Q: The target is a SUKH-3 immunity protein from a Propionibacteriales toxin-antitoxin system.

Target sequence: MELMELTATELVERFHLAGCVWIDPPLRREELEYLTAFTESRRWRRPGGPYAVPDNPLAECLDPALDLALYTTPPAGQPSVYCPWTPARAGHALALRQDVAGGHGVPPHEVAAWLAYLRDHFLRPGALAAQSNEPAFAGFGFDHVLQGAAAVCSEWTGLVTVLQVEANDITVLTFGRHAPTGRA

Starting minibinder: SKELRKLRKKLVKKELKLAKKIMKLAEEIGAHADDEGATYKEFKKKLKEHRKVANQIMEVEAQIDEVDAQ

Structure prediction before any mutation:
């Protein structure tokens, strides 16, 4: 009976994010600065292309010429407008940001897709940014190997999705699909 | 199938305990408690244990479905 008055906030699925992925060799200064700006900025179709980072992110949302349709649309190939990963440990790791999306986290497929995007565009040998010839990437080594683990838990279902990262290979495993949701 | 449903319930409880342990290990990895050492090795071990239990549940569920179809 008391559950019949659930609010809209209580109906928004929340995900608990945990873990980190180590970067070997660690990010160079130029890589750390760019990737921090990239991952911590909203990923929308801003002028300058899919790799563009804002010079002044606070002023961006106050621009009266802001096109709201573009502001809500990620660039092609980017999984969403919020990246849950960010560099940590002075460039030795990628960490998960629980505060993304207003604290709700993001679903596990976005966690995995964003990690793959960062690997494939900026980090591994043969990464796509290496082919862009943009000056922002002149200091990038494109020589990194990712190793680590992450887990994402749905607060609604109790399902745990694990990302296991070994030598740049990302494996996604989902556990607990047989378990009661906590209300059964 | 009474015994099978009891076994499934036991395995599901084991899976839940493993899932909680896996999340705790991931939290420790993220908090820099072990930068690729013993915590990461234990995490991988628990993933293997969880996969085994998940497969056992699937096998028991298939047996339950077979018995119920008779």
């Amino acid at each position: 009976m008391e559950l019949m008055e659930l609010t809209a906030t209580e109906l928004v699925e929340r995900f608990h994010l945990a873990g980190c992925v180590w970067i070997d060799p660690p990010l160079r200064r130029e890589e750390l600065e760019y990737l921090t700006a990239f991952t911590e900025s909203r990923r929308w179709r801003r002028p300058g292309g899919p790799y563009a980072v804002p010079d002044n992110p606070l002023a961006e949302c106050l621009d009266p010429a802001l096109d709201l349709a573009l502001y809500t649309t990620p660039p092609a190939g980017q999984p969403s407008v919020y990246c849950p990963w960010t560099p940590a440990r002075a460039g030795h790791a990628l960490a998960l940001r629980q505060d993304v999306a207003g604290g709700h986290g993001v679903p596990p497929h976005e966690v995995a897709a964003w990690l793959a995007y960062l690997r494939d565009h900026f980090l591994r040998p043969g990464a796509l940014a290496a082919q862009s010839n943009e000056p922002a990437f002149a200091g990038f080594g494109f020589d990194h190997v990712l190793q680590g683990a992450a887990a994402v838990c749905s607060e609604w279902t109790g399902l745990v999705t694990v990302l296991q990262v070994e030598a740049n290979d990302i494996t996604v495993l989902t556990f607990g699909r047989h378990a009661p949701t906590g209300r059964a | 199938s009474k015994e099978l449903r009891k076994l499934r319930k036991k395995l599901v409880k084991k899976e839940l305990k493993l899932a909680k342990k896996i999340m705790k290990l991931a939290e420790e990895i993220g908090a820099h408690a072990d930068d690729e050492g013993a915590t990461y090795k234990e995490f991988k071990k628990k993933l293997k244990e969880h996969r085994k239990v998940a497969n056992q549940i699937m096998e028991v569920e298939a047996q339950i479905d077979e018995v119920d179809a008779q």

How does the binder sit?

A: Two helices joined by a loop lie against the target's strands. Binder Met23 rests on target His16, Ala151 and Cys153, while binder Phe43 and Leu47 meet target Val162. In the loop, binder Asp35 forms a salt bridge with target Arg89. All structures and binding changes here are computed by a predictive model, not measured. Each mutant is compared with the parent sequence, the best binder so far.

Q: Does the Val12Ile, Glu36His, Tyr40Lys mutant show enhanced predicted affinity?

A: No, diminished, and the model cannot place it reliably. Tyr40, in the second helix, lies against target Gln147, Gly148 and Ala149 and makes hydrogen bonds there. Lysine may be a poor substitute for that ring, though the mutations are not separated.

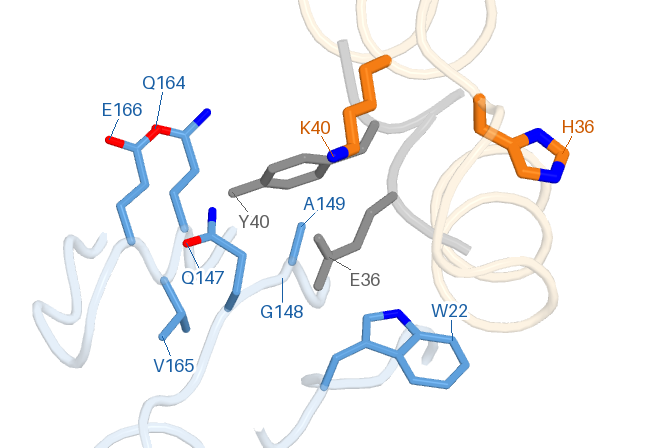
Tyr40Lys and Glu36His near target Trp22 and Gln147, with old side chains gray, new ones orange and target residues blue. In every panel, a dashed line is a polar contact in that particular model; only those that persist from model to model count as bonds in the text.

Q: Is Val12Ser, His32Asp, Lys44Val a predicted improvement or regression?

A: A regression, with no dependable pose. In the parent sequence Val12 leans on target His178, while His32 and Lys44 only graze the target. Serine offers less nonpolar surface and all three replacements tend to form helices less readily, but the cause is uncertain.

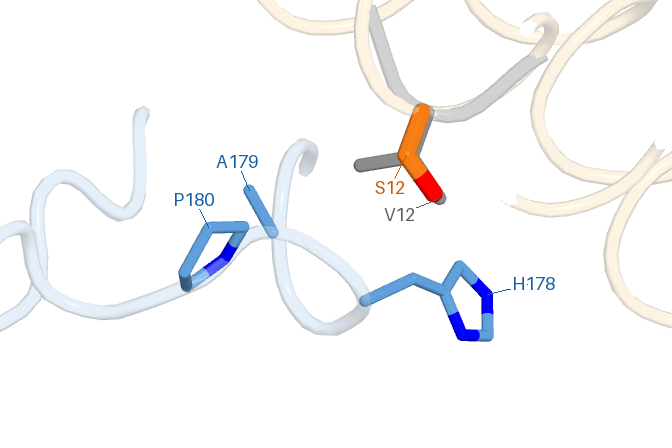
Val12Ser, overlaid on the parent pose, near target His178 and Ala179.

Q: Should Ala26Glu, Glu36Asn, Tyr40Ala be considered a gain-of-binding mutant?

A: No, it is predicted to lose binding, and its placement is unresolved. Ala26, in the first helix, sits close enough to touch target Ala18 and make a backbone hydrogen bond with target Gly19. Glutamate may not fit there, and Tyr40's ring is lost too.

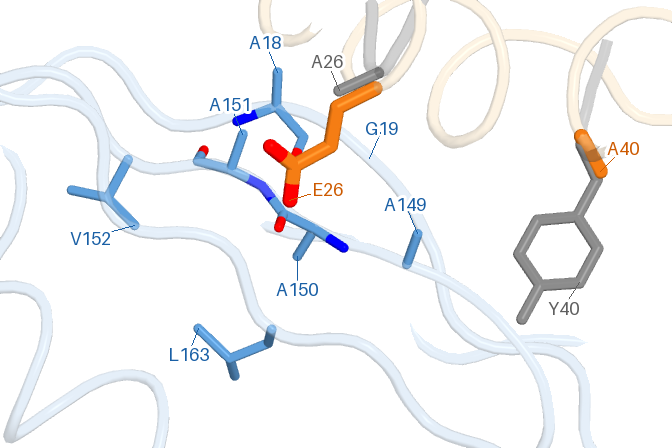
Tyr40Ala and Ala26Glu, overlaid on the parent pose, with target Ala18, Gly19 and Ala149.

Q: Is Arg8Glu, Ala26Val, Ile29Arg likely to strengthen binding?

A: No, the model suggests it weakens it, and finds no convincing arrangement. Valine adds branching at the close-fitting position 26, and arginine puts a charge where Ile29 meets target Cys20. Either could matter; Arg8 only skims target His178.

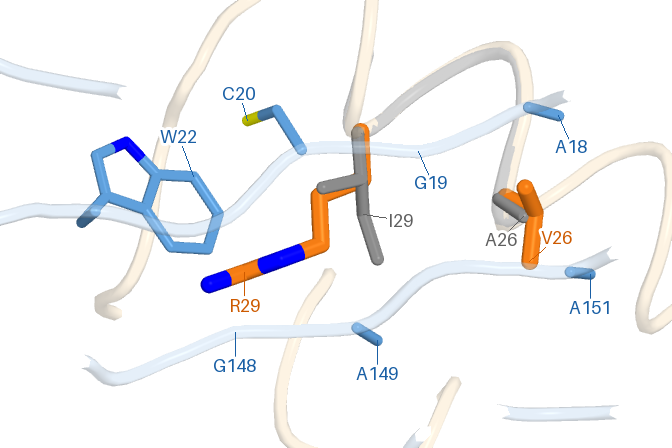
Ala26Val and Ile29Arg, overlaid on the parent pose, near target Ala18, Gly19 and Cys20.

Q: How would you describe the predicted impact of Ile29Val, Glu36Asp, Leu47Ser?

A: Negligible, most likely. Val29 loosens the contact with target Cys20, and Ser47 hardly reaches target Val162, Gln164 and Phe175, which leucine covers. A new salt bridge from binder Lys44 to target Glu166 may compensate. The parent sequence stays.

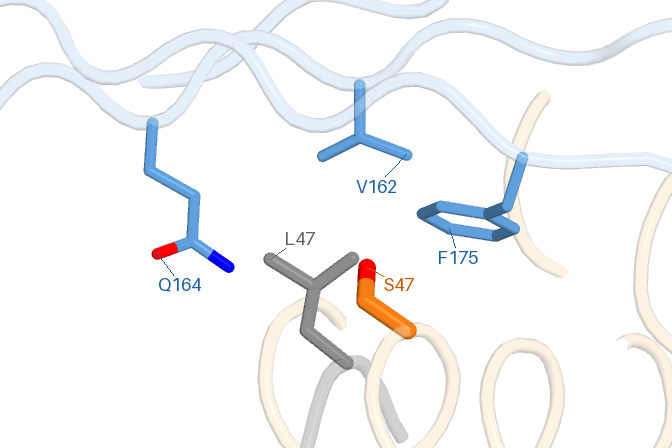
Leu47Ser beside target Val162, Gln164 and Phe175.

Q: Does Glu27Asn, Lys44His, Ala54His enhance predicted affinity?

A: No, it diminishes it, leaving the pose uncertain. Glu27 hydrogen-bonds to target His16 and touches Ala18, whereas Lys44 and Ala54 make little or no contact. These contacts do not identify the cause.

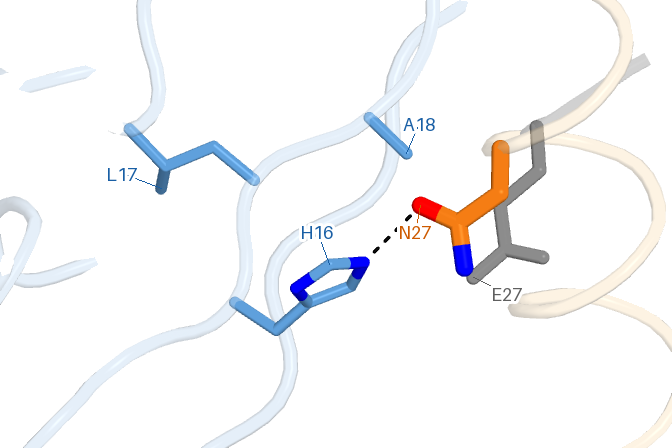
Glu27Asn near target His16 and Ala18.

Q: In modelled binding, is Leu16Lys, Phe43Leu, His50Leu an improvement or a regression?

A: A large improvement, and it becomes the parent sequence. The binder shifts: position 43 moves from target Ala149 and Val162 to Trp22, and position 50 from target Phe175 to Ala149 and Gln164. Lys16 retains only a faint contact with target Ala179, and binder Tyr40 loses its hydrogen bond to target Gln147. The leucines plausibly seat the second helix better on this largely nonpolar surface, but no single mutation can take the credit.

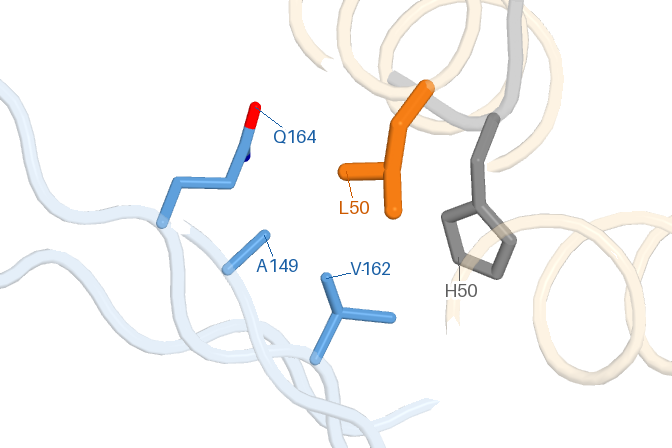
His50Leu with target Ala149, Val162 and Gln164, the old binder overlaid on the new pose.

Q: Does His32Gln, Ala38Asn, Leu47Met count as a predicted gain of binding?

A: No, it loses binding. Gln32 rests against target Arg89 without histidine's backbone hydrogen bond, and Asn38 makes no lasting contact. As the pose shifts, position 47 leaves target Gln147, Gly148 and Ala149 for Val162, Gln164 and Phe175. This resembles its starting location, so the favorable seating may be partly undone.

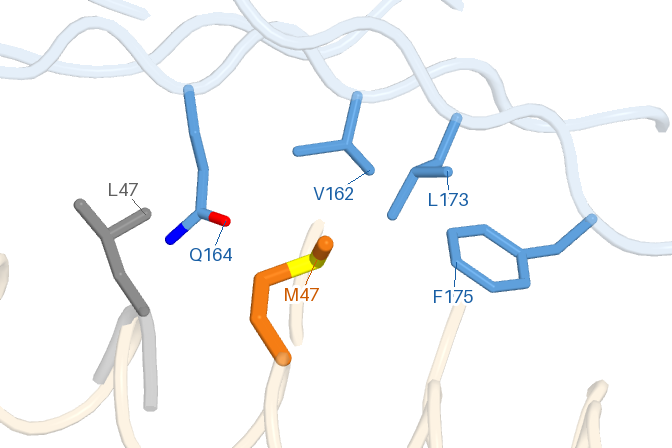
Leu47Met with target Val162, Gln164 and Phe175, the old binder overlaid on the new pose.

Q: Is Glu27Tyr expected to strengthen binding?

A: No, it is probably neutral and is not kept. Tyrosine holds the contact with target Ala18 but gives up the hydrogen bond to target His16, which therefore seems dispensable.

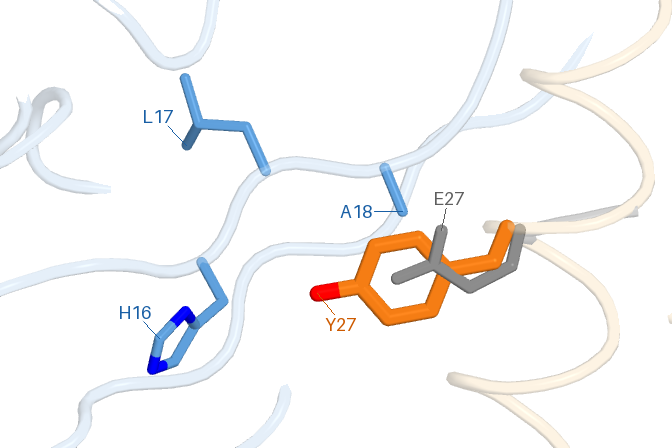
Glu27Tyr beside target His16 and Ala18.

Q: What is the predicted impact of Met23Arg?

A: Strongly negative, most likely. Met23 reaches from the first helix to target His16, Ala151, Cys153 and Val160. Arginine keeps His16 and Cys153 but loses the other, nonpolar partners, and its charge probably suits this patch badly. A new salt bridge between binder Asp65 and target Arg177 does not make up for it.

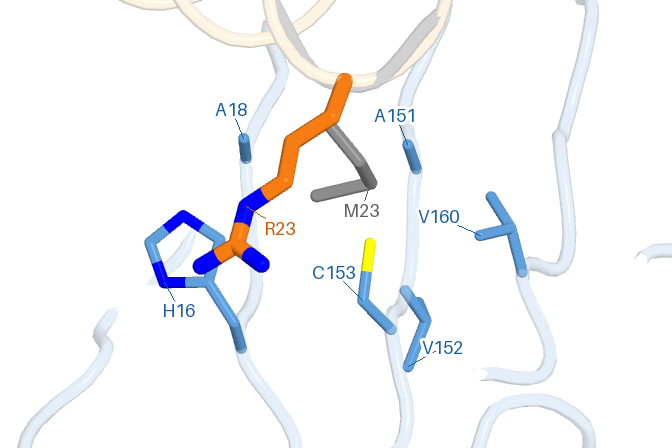
Met23Arg among target His16, Ala151, Cys153 and Val160.

Q: Does Gly30Ala, Asp35Ser, Glu61Asp show enhanced affinity in the model?

A: No, comparable, so the parent sequence stands. The pose shifts, and the shorter Asp61 loses glutamate's contacts with target Phe175 through His178, including a salt bridge to Arg177. Ser35 drops a backbone hydrogen bond to target Arg89, but Ala30 gains one and meets target Gly19. Gains and losses may cancel.

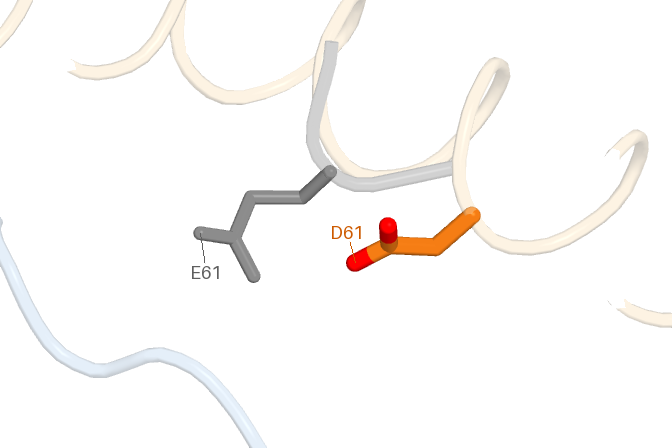
Glu61Asp, the old binder overlaid on the new pose, with no target residue close enough to draw.

Q: Is His32Leu an improvement or a regression in predicted binding?

A: An improvement, and it is carried forward. At the end of the first helix, histidine's backbone hydrogen bond to target Arg89 gives way to light contact with target Trp22 and Arg89. The benefit may be indirect: binder Ala33 now meets target Cys20, Ala38 meets target Trp22, and Glu36 makes a backbone hydrogen bond with target Arg89.

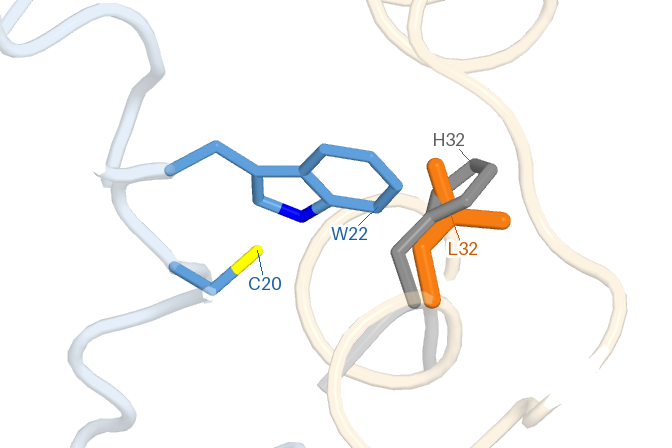
His32Leu near target Cys20 and Trp22.

Q: Should Ala19Leu, Glu27Tyr, Tyr40Trp be considered a gain-of-binding mutant?

A: Yes, it is predicted to gain binding and becomes the parent sequence. Leu19 extends alanine's contact with target Phe175 to Val160. Trp40 keeps tyrosine's contact with target Trp22 and adds Asp24 and Gln147. Tyr27 again loses the hydrogen bond to target His16. Since Glu27Tyr alone is neutral in an earlier background, the added coverage at 19, 40 or both is the likelier source.

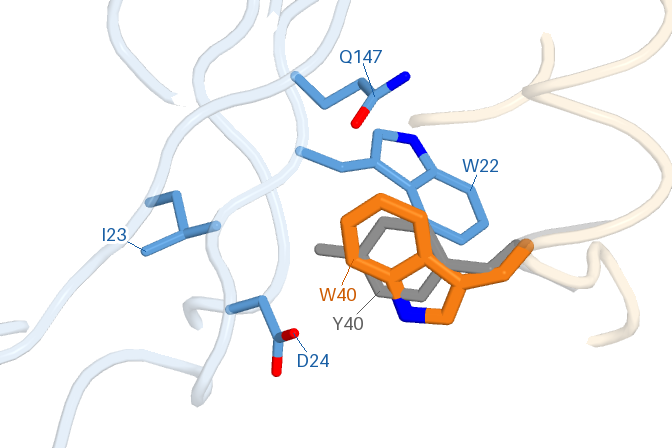
Tyr40Trp beside target Trp22, Asp24 and Gln147.

Q: Is Ala33Pro likely to strengthen binding?

A: No, it is predicted to weaken it. Proline loses alanine's contact with target Cys20 and only brushes Arg89. Binder Asp35 and Glu36 lose their backbone hydrogen bonds to target Arg89, and Ala38 leaves target Trp22. Proline's rigid backbone probably reshapes the loop, at a cost that new contacts with target His92 do not repay.

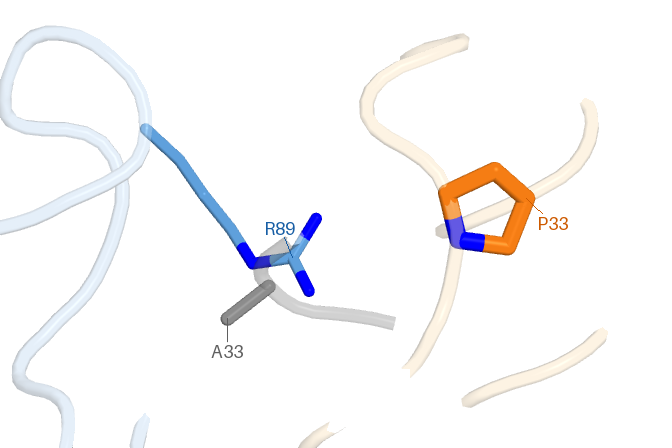
Ala33Pro near target Arg89, the old binder overlaid on the new pose.

Q: How would you describe the modelled impact of Lys44Arg, Ile64Leu, Asp65Glu?

A: Negligible, most likely, and none is kept. Arg44 stays marginal to target Gln147, Leu64 preserves the contact with target His178, and Glu65 loses the hydrogen bond to it. Salt bridges to target Glu166 and Arg177 also go, perhaps offset by new contacts from binder Arg8 and Val12.

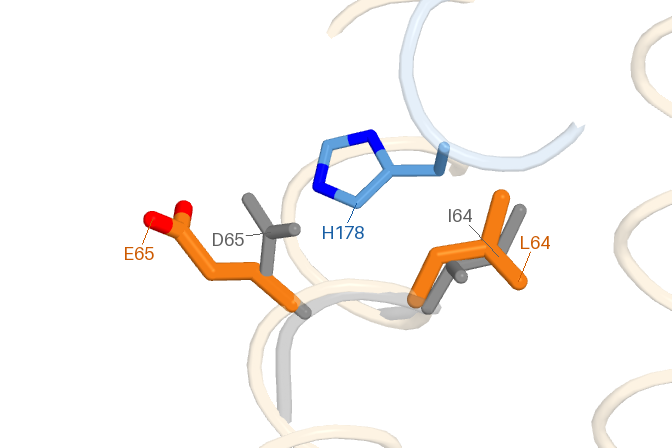
Ile64Leu and Asp65Glu beside target His178.

Q: Does Leu32Phe enhance predicted affinity?

A: No, it is comparable, and leucine stays. The ring makes fuller contact with target Trp22 without a clear benefit, suggesting that either hydrophobic side chain serves here.

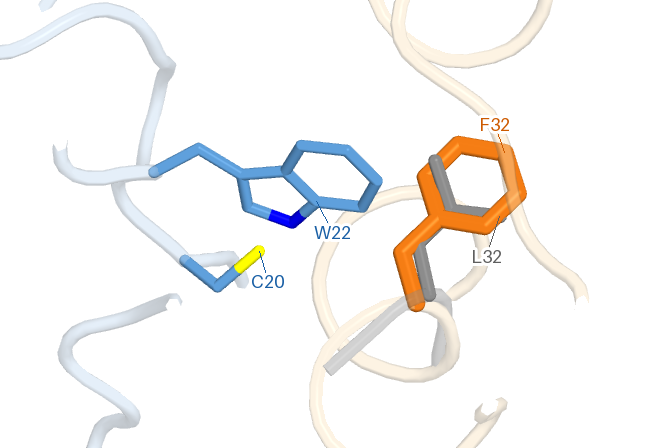
Leu32Phe near target Cys20 and Trp22.

Q: Is Glu36Asp a predicted improvement or regression?

A: Neither; it performs on par, so glutamate remains. Both make the backbone hydrogen bond with target Arg89, which plausibly explains why side-chain length matters little at this loop position.

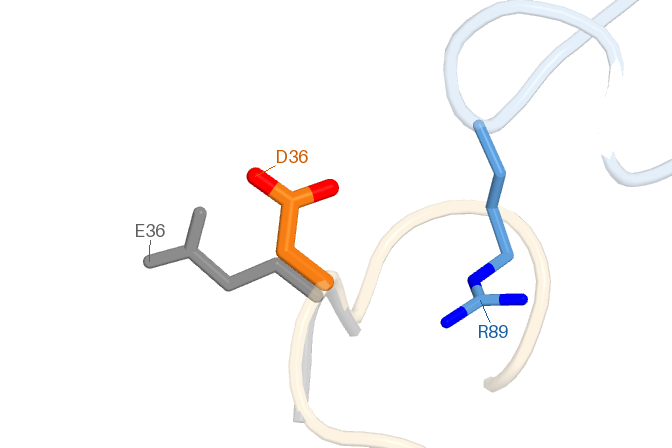
Glu36Asp beside target Arg89.

Q: Is Leu19Ala, Ile29Leu, Leu50Trp a gain-of-binding mutant in the model?

A: No, it loses binding heavily. Ala19 gives up target Val160, while Leu29 adds target Ala149. Trp50 spreads onto target Ala150, Ala151 and Val162 and hydrogen-bonds to Gln164, but binder Leu47 loses target Ala149, and Ala54 and Met58 lose target Phe175. The bulky ring may prop the second helix away, though its effect is not isolated.

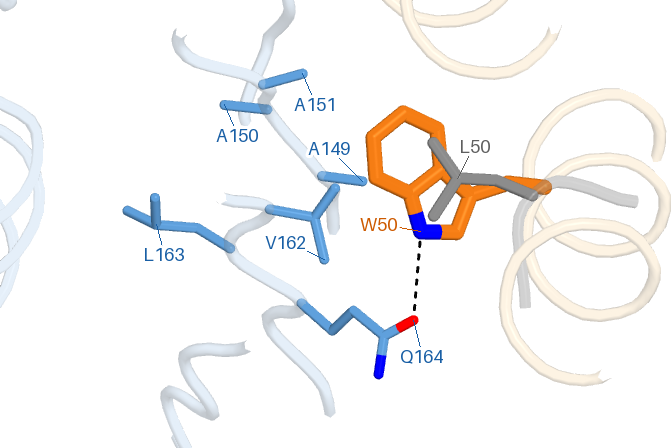
Leu50Trp among target Ala149, Ala151, Val162 and Gln164.

Q: Which design is best overall?

A: The one carrying Leu16Lys, Ala19Leu, Glu27Tyr, His32Leu, Tyr40Trp, Phe43Leu and His50Leu. It is predicted to bind far better than the start, with a confidently modelled interface.

Final sequence: SKELRKLRKKLVKKEKKLLKKIMKLAYEIGALADDEGATWKELKKKLKELRKVANQIMEVEAQIDEVDAQ

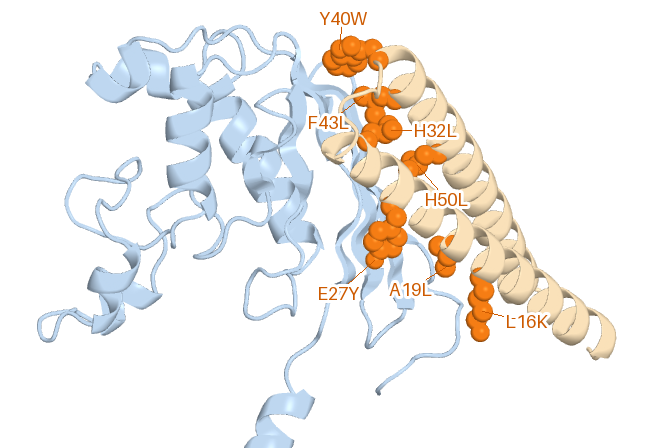
The final complex, with the target pale blue, the binder pale orange and side chains that differ from the start as orange spheres.

Q: What does this target want from a binder?

A: The predictions favor nonpolar coverage of its strands. On the first helix, that means methionine at 23 against target Ala151, Cys153 and Val160, leucine at 19 against target Val160 and Phe175, and probably a small residue at 26. On the second, the best design has tryptophan at 40 and leucine at 43 on target Trp22, with leucines at 47 and 50 around target Ala149. Apart from Met23, these preferences come from combined mutations.

Around the loop, the predictions favor leucine or phenylalanine at binder position 32, alanine at 33, and a backbone able to hydrogen-bond with target Arg89. Positions 27 and 36 tolerate some change, and individual polar contacts often appear replaceable. The clearest things to avoid are arginine at 23 and proline at 33. More tentatively, the predictions disfavor losing the aromatic ring at 40 or adding bulk at 26 or 50, even where a larger side chain touches more of the target.